Side-chain replacements in an antibody Fv designed against a YfbM family protein

The target is a bacterial YfbM family protein: MGMSGNYFRTSESTVEKIRRGEIALSDLIYDKAEKEHIVDIDKAWHAIQFTLTGASYGGDDDNIFSRLVLSGNTLLEEDDDEFSSMLMAVPDVKALAAALALLTQEDFRERFNVQEMLENQIYPVTEDDDEEDFFEYVWDAVEELKEFFDDAAREGQAVIFYVM

The starting Fv, numbered sequentially along each chain: VH: EVQLVQSGAEVKKPGSSVKVSCKASGYTFDDYFISWVRQAPGQGLEWMGVIVPYNGYTNYAQKFQGRVTITADESTSTAYMELSSLRSEDTAVYYCARYGEPPSHDLAYWGQGTLVTVSS VL: NFMLTQPHSVSESPGKTVTISCTRSSGSIRYYSVQWYQQRPGSAPTTVIYENNKRPSGVPDRFSGSIDSSSNSASLTISGLKTEDEADYYCQSSTLLSPSMVFGGGTKLTVL

The two are predicted to dock like this:
């Protein structure tokens, strides 16, 4: 079983309840009523992180895409859950939605480099991957994120990224 | 079709503020970003900032950070640019411009421009 | 945090070809699309090229755009020059940090 990247959009009040321990993130992400608020981008998350930031995690504060995947802004301070989760607050969701809306496939393709991903140990890239097939796979995930963040920004929502 | 109609020319004293309006028509106002660009007499184009009308997100050029405020009113399909602490070098024509179809980075439609003159 | 540098002026005869350059000071130009605008005296700018090499509807095919990664520059090429092409031309590019943009200093094209 691989590591799948997921995004969950929800209200700031729900985020606060999770931080206070009043509800668990697992109670929400396994709730069938929340399915429409979750996007699963499968194994594309690490390639997206690297392609948009040039780093396997984090990145420059000046680059809003450093906040899209592996930002380091953990939802819980000391998290010993079975997975780690990253919080994007409402202002970041709005900024990310704007930046994603202007990201073209050509912009992404110009940055996309499987050889560099291999050199930087980007999951799940191997030497056997066909670059064009992998590009299409990753770009399809970017297109899903464009719609997801647009929806979240329009609703004034926060977003939680998690791997499972 | 798509139109951006700006408020009329203004004459201002140094230290005051100006607020220029940009009334949009012919499209769904919330679906497109709007930037403000100025041009001093005989000079080039200078980007000031952008607004995303549906969520209120703004980003300003560093030169104007702290002096410019860009807002949008969905109910009237109108964008505004306010520049404070005016100086003589702020004398310029101020344009609003709408972006092209996402994900385009071009400014596809421009207002007619608003001359703001700052003089004693 | 980057600049786009254009020549201050260029001139050429009707029927000839002119190329206007636009050099990006930092960040690779291939990562960020380049737009070109034409501005006639007393008028707002209009787009003649977007996304490096695409023409809006109504712009003649004698206008073309290109990118050169080795010199970190973009070019606007106008062939079959007409007197009506006499105008100021601006390049524009952006970053991915946030929706933002930078204009080049502008190039005055004179058709002699």

All structures and outcomes here are computational predictions, and none has been checked by experiment.

The first trial, light-chain Y31→S, is far less likely to bind than the starting baseline, by the model. This CDR-L1 tyrosine lies against target E110 and R111, and with serine the Fv cannot be placed reliably. The small side chain probably gives up packing that this version of the interface needs.

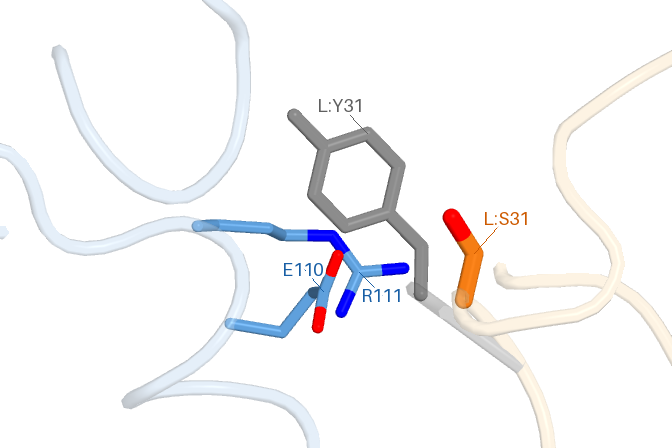
Light-chain Y31→S beside target E110 and R111, with the old side chain gray, the new one orange and target residues blue. Throughout, dashed lines are the polar contacts of just the one model drawn; the text counts only contacts that most of the models share.

Trial 2 combines heavy-chain F33→I + N55→D + P103→Q with light-chain R30→K and underperforms badly in silico. In the baseline, the heavy-chain trio touches target K94, A98, L102 and T104, while the arginine forms a salt bridge with target E110. No dependable complex emerges, and no one replacement can be blamed.

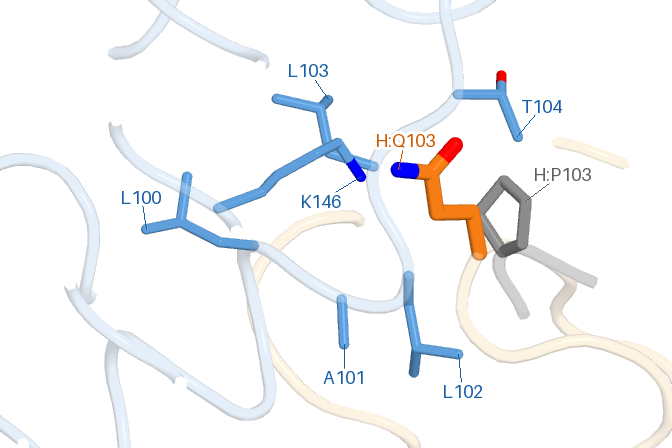
Heavy-chain P103→Q, overlaid on the baseline pose, near target A101, L102 and T104.

Trial 3, heavy-chain H105→K, outperforms the baseline in silico by a wide margin. Like the histidine, this CDR-H3 lysine rests on target L102 and hydrogen-bonds to its backbone, but it also forms a salt bridge with target D107. Adding a charge pair while preserving those contacts likely explains the gain. The lysine is carried forward.

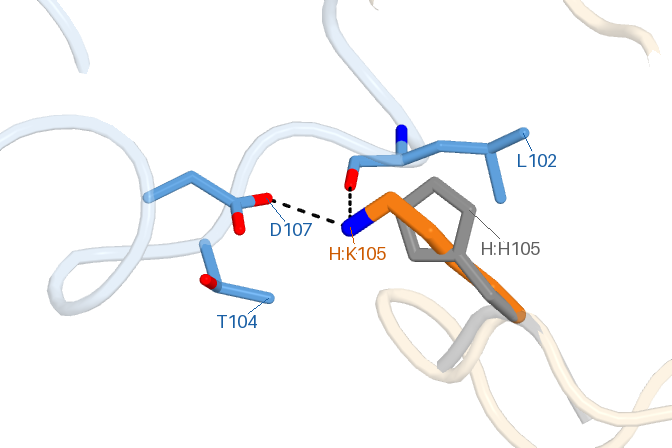
Heavy-chain H105→K with target L102, T104 and D107.

By the model, trial 4, heavy-chain V52→K + Y57→K with light-chain L97→A + M101→F, is much less likely to bind. Heavy-chain Y57 normally covers target K94, A95 and A98, and light-chain L97 meets the target loop at D62 to I64. The other two positions make little or no contact. New lysines near target K94 or lost packing could be responsible, but the variant's structure is too uncertain to tell.

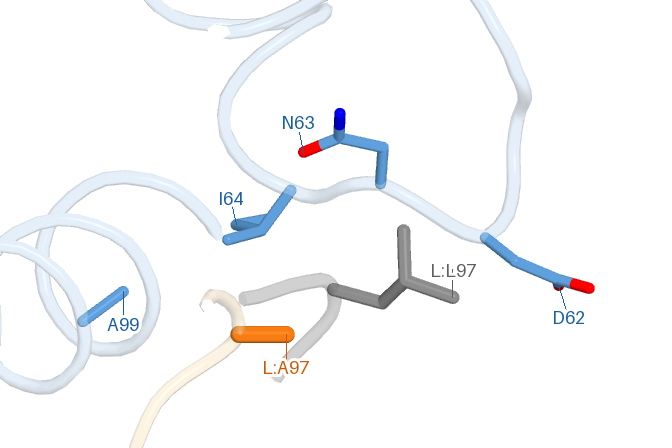
Light-chain L97→A, overlaid on the baseline pose, near target D62, N63 and I64.

Heavy-chain N55→W, trial 5, underperforms heavily in silico. The CDR-H2 tryptophan keeps the asparagine's packing and backbone hydrogen bond with target K94, and also reaches target A97, A153 and R154. These contacts do not explain the drop, but they show that touching more surface need not help.

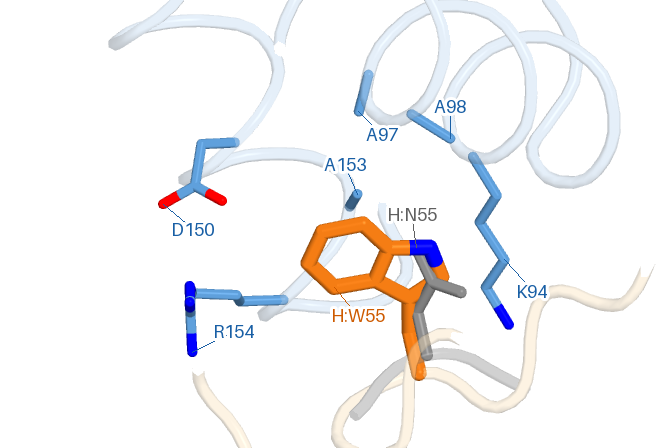
Heavy-chain N55→W among target K94, A97, A153 and R154.

In trial 6, heavy-chain D30→N leaves the Fv about as likely to bind, by the model. The CDR-H1 aspartate only grazes target R154 and the asparagine has no consistent partner, so this charge seems to matter little. The baseline keeps its aspartate.

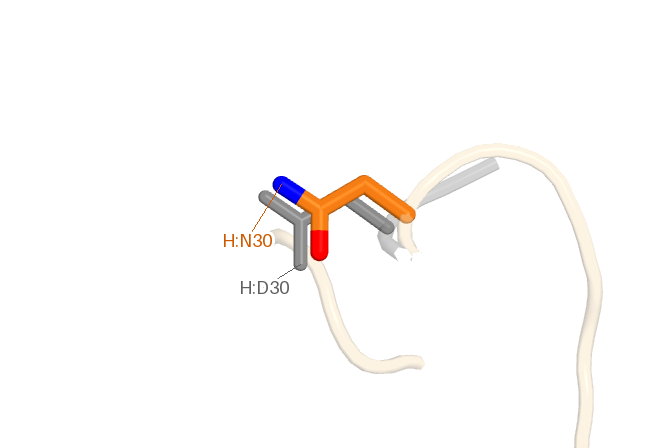
Heavy-chain D30→N, with no target residue close enough to be drawn.

Trial 7, heavy-chain K105→R, underperforms sharply in silico. The lysine engages target L102 and D107, whereas arginine yields no trustworthy complex. Positive charge alone is apparently not enough, and the longer, flat-ended side chain may not fit where the compact amine does.

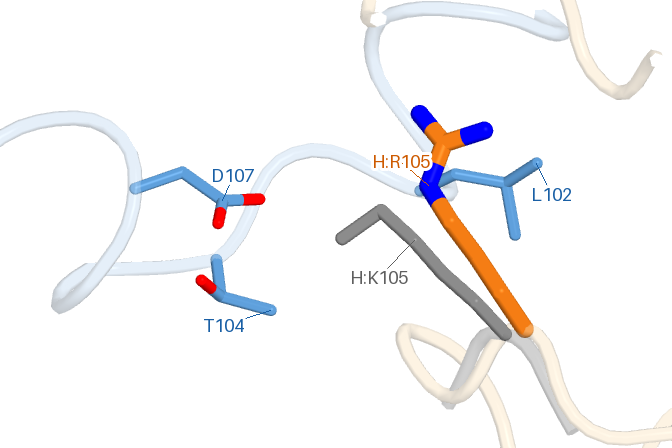
Heavy-chain K105→R with target L102, T104 and D107.

With light-chain E51→L in trial 8, the Fv is far less likely to bind, by the model. This CDR-L2 glutamate sits near target E106, so removing a like charge might seem helpful, yet the prediction settles on no clear binding mode. The target contacts offer no explanation.

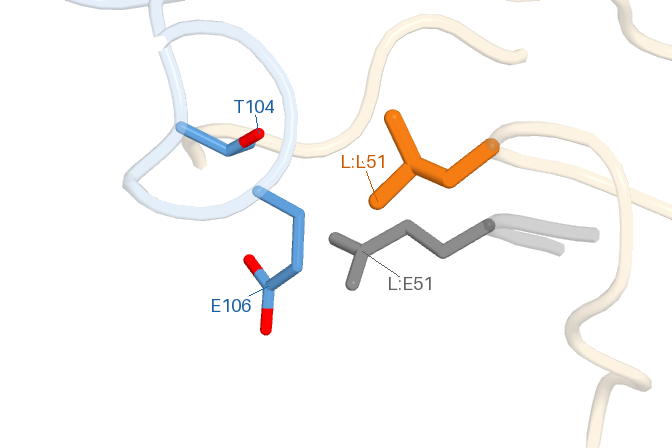
Light-chain E51→L near target T104 and E106.

Trial 9 pairs heavy-chain F33→V + Y54→R with light-chain R30→M + L96→F and greatly underperforms in silico. Methionine cannot keep the salt bridge to target E110, and an arginine replaces the ring lying against positively charged target R154. The other replacements alter side chains that contact target A98, L102, F65 and R111. With no reliable structure, any of these could be at fault.

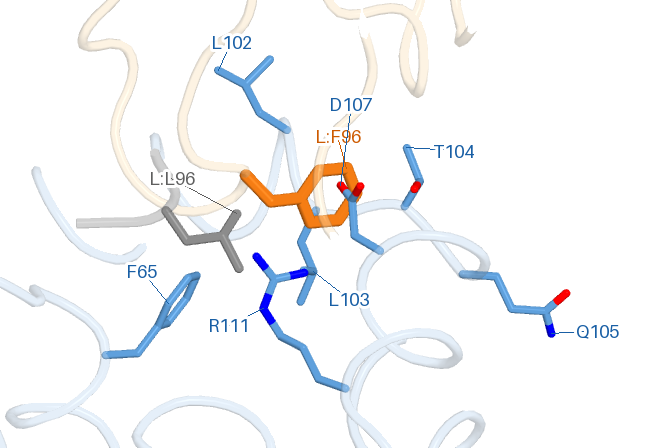
Light-chain L96→F, overlaid on the baseline pose, near target F65, L103 and R111.

Trial 10, heavy-chain Y57→W, is less likely to bind, by the model. Both rings lie along the target helix at K94, A95 and A98. The larger one finds no new partner, though the unchanged contacts leave the reason for the loss unclear.

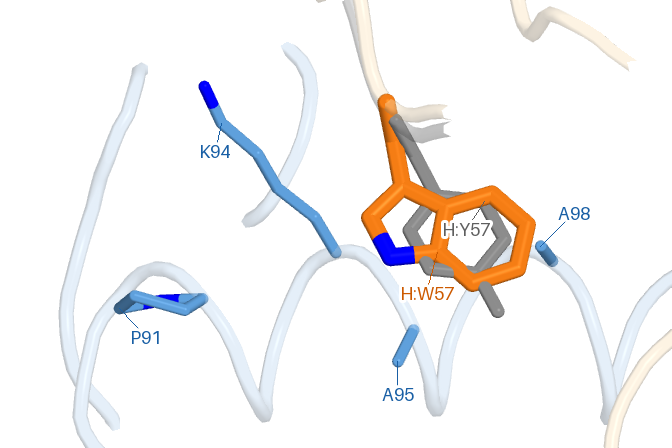
Heavy-chain Y57→W against target K94, A95 and A98.

Light-chain L97→N, trial 11, outperforms the baseline in silico. The CDR-L3 leucine leans on target D62 and N63 and makes a backbone-to-backbone hydrogen bond with target I64. Asparagine stays against target N63 and hydrogen-bonds to the backbone of target D62 instead. A small amide plausibly suits this polar loop better, and it joins the baseline.

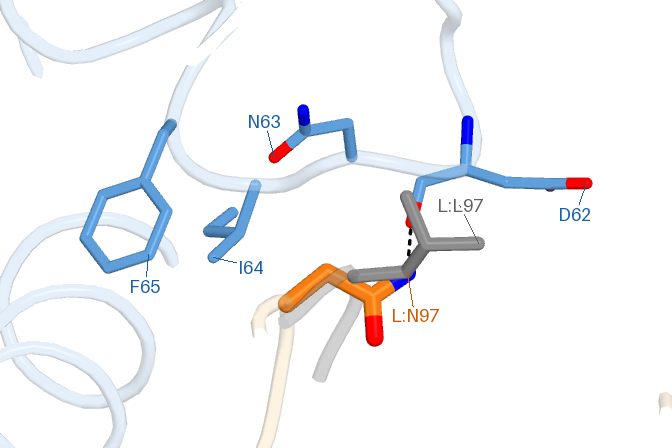
Light-chain L97→N beside target D62, N63, I64 and F65.

In trial 12, heavy-chain F33→I + N55→W + Y99→F + P103→F underperforms severely in silico. Three of the original side chains converge on target L102, and the variant has no well-defined placement. Disturbing that cluster may contribute, but the tryptophan was already costly alone, so the effects cannot be separated.

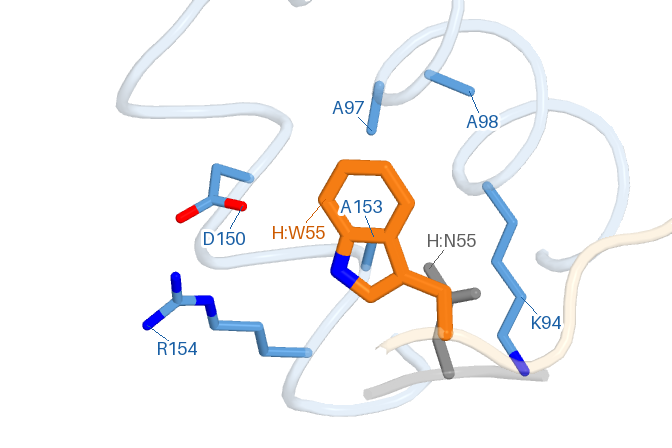
Heavy-chain N55→W near target K94, A97, A153 and R154.

Trial 13, heavy-chain P103→T, is much less likely to bind, by the model. The CDR-H3 proline sits against target L102 and T104, while threonine merely brushes the latter. A salt bridge from heavy-chain D31 to target R154 also disappears. Proline may supply both a nonpolar surface and a stiffer loop.

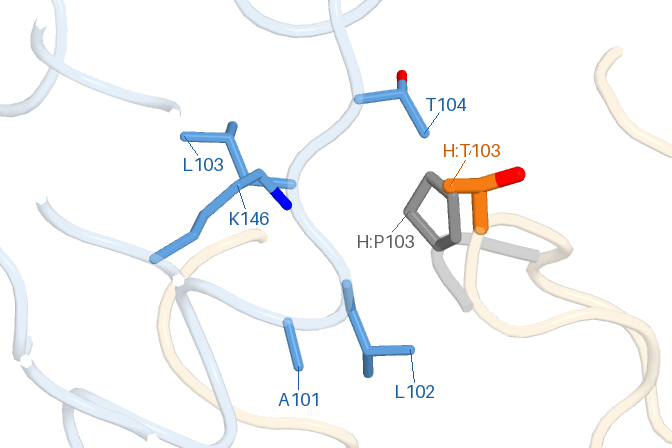
Heavy-chain P103→T near target A101, L102 and T104.

Trial 14, heavy-chain P102→W + K105→Y with light-chain Y32→W + P99→L, underperforms by a large margin in silico. Tyrosine cannot replace the lysine's salt bridge to target D107, and the other replacements add bulk near target A98, A101, L102 and R111. Lost charge pairing and crowding are both plausible, but there is no credible complex to inspect.

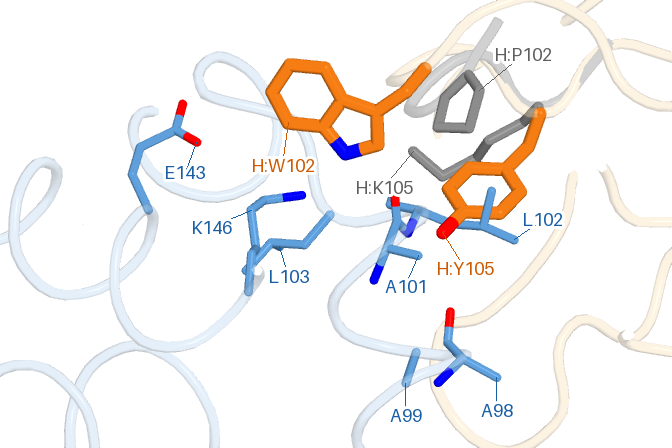
Heavy-chain P102→W + K105→Y, overlaid on the baseline pose, near target A98, A101 and L102.

Trial 15, heavy-chain Y54→F + P102→I with light-chain Y31→S + P99→V, is more likely to bind, by the model, and all four replacements are kept. Heavy-chain I102 settles against target A101, which the proline only skimmed. Light-chain V99 adds target A99 to that position's contacts with target A98 and L102, and heavy-chain N55 now reaches target A153.

There are losses too. Heavy-chain F54 stays on target R154 but lacks the hydrogen bond to target D150, and heavy-chain D31 loses its salt bridge to target R154. Light-chain S31 retains only a backbone hydrogen bond to target R111. That serine was very costly in trial 1, so its effect seems to depend on context. Better nonpolar coverage of the target helix may compensate, though no single replacement can take the credit.

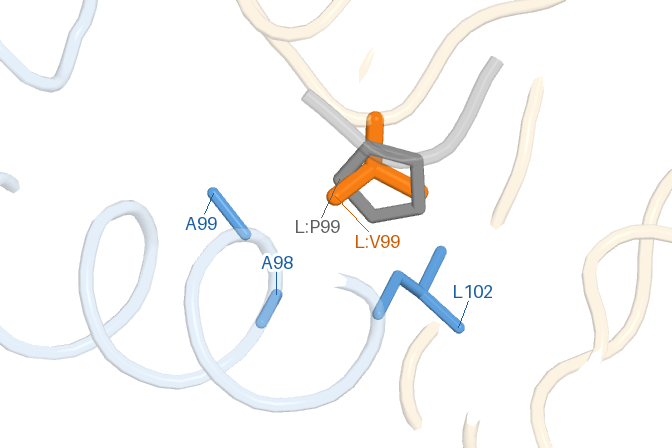
Light-chain P99→V with target A98, A99 and L102.

The best design overall carries heavy-chain Y54→F + P102→I + H105→K and light-chain Y31→S + L97→N + P99→V. It far outperforms the start in silico, and its interface is predicted with confidence.

Its sequence: VH: EVQLVQSGAEVKKPGSSVKVSCKASGYTFDDYFISWVRQAPGQGLEWMGVIVPFNGYTNYAQKFQGRVTITADESTSTAYMELSSLRSEDTAVYYCARYGEIPSKDLAYWGQGTLVTVSS VL: NFMLTQPHSVSESPGKTVTISCTRSSGSIRSYSVQWYQQRPGSAPTTVIYENNKRPSGVPDRFSGSIDSSSNSASLTISGLKTEDEADYYCQSSTLNSVSMVFGGGTKLTVL

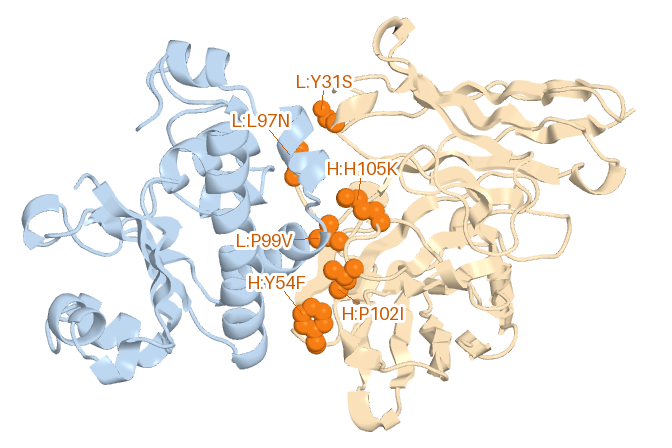
The final complex, with the target pale blue, the Fv pale orange and side chains that differ from the start as orange spheres.

The predictions favor a binder that surrounds target A98, A99, A101 and L102 with nonpolar side chains: a ring at heavy-chain F33, proline at heavy-chain P103, and branched residues at heavy-chain I102 and light-chain V99. Nearby acids call for positive partners, specifically lysine at heavy-chain 105 for target D107, with light-chain R30 facing target E110. On one flank, heavy-chain N55 and Y57 meet target K94, and an aromatic ring at heavy-chain 54 lies on target R154. On the other, light-chain L96 covers target F65, L103 and R111, and the target loop at D62 to I64 favors asparagine over leucine at light-chain 97.

The predictions disfavor tryptophan at heavy-chain 55 or 57, threonine at heavy-chain 103, arginine at heavy-chain 105 and leucine at light-chain 51. Serine at light-chain 31 is tolerated only alongside other changes.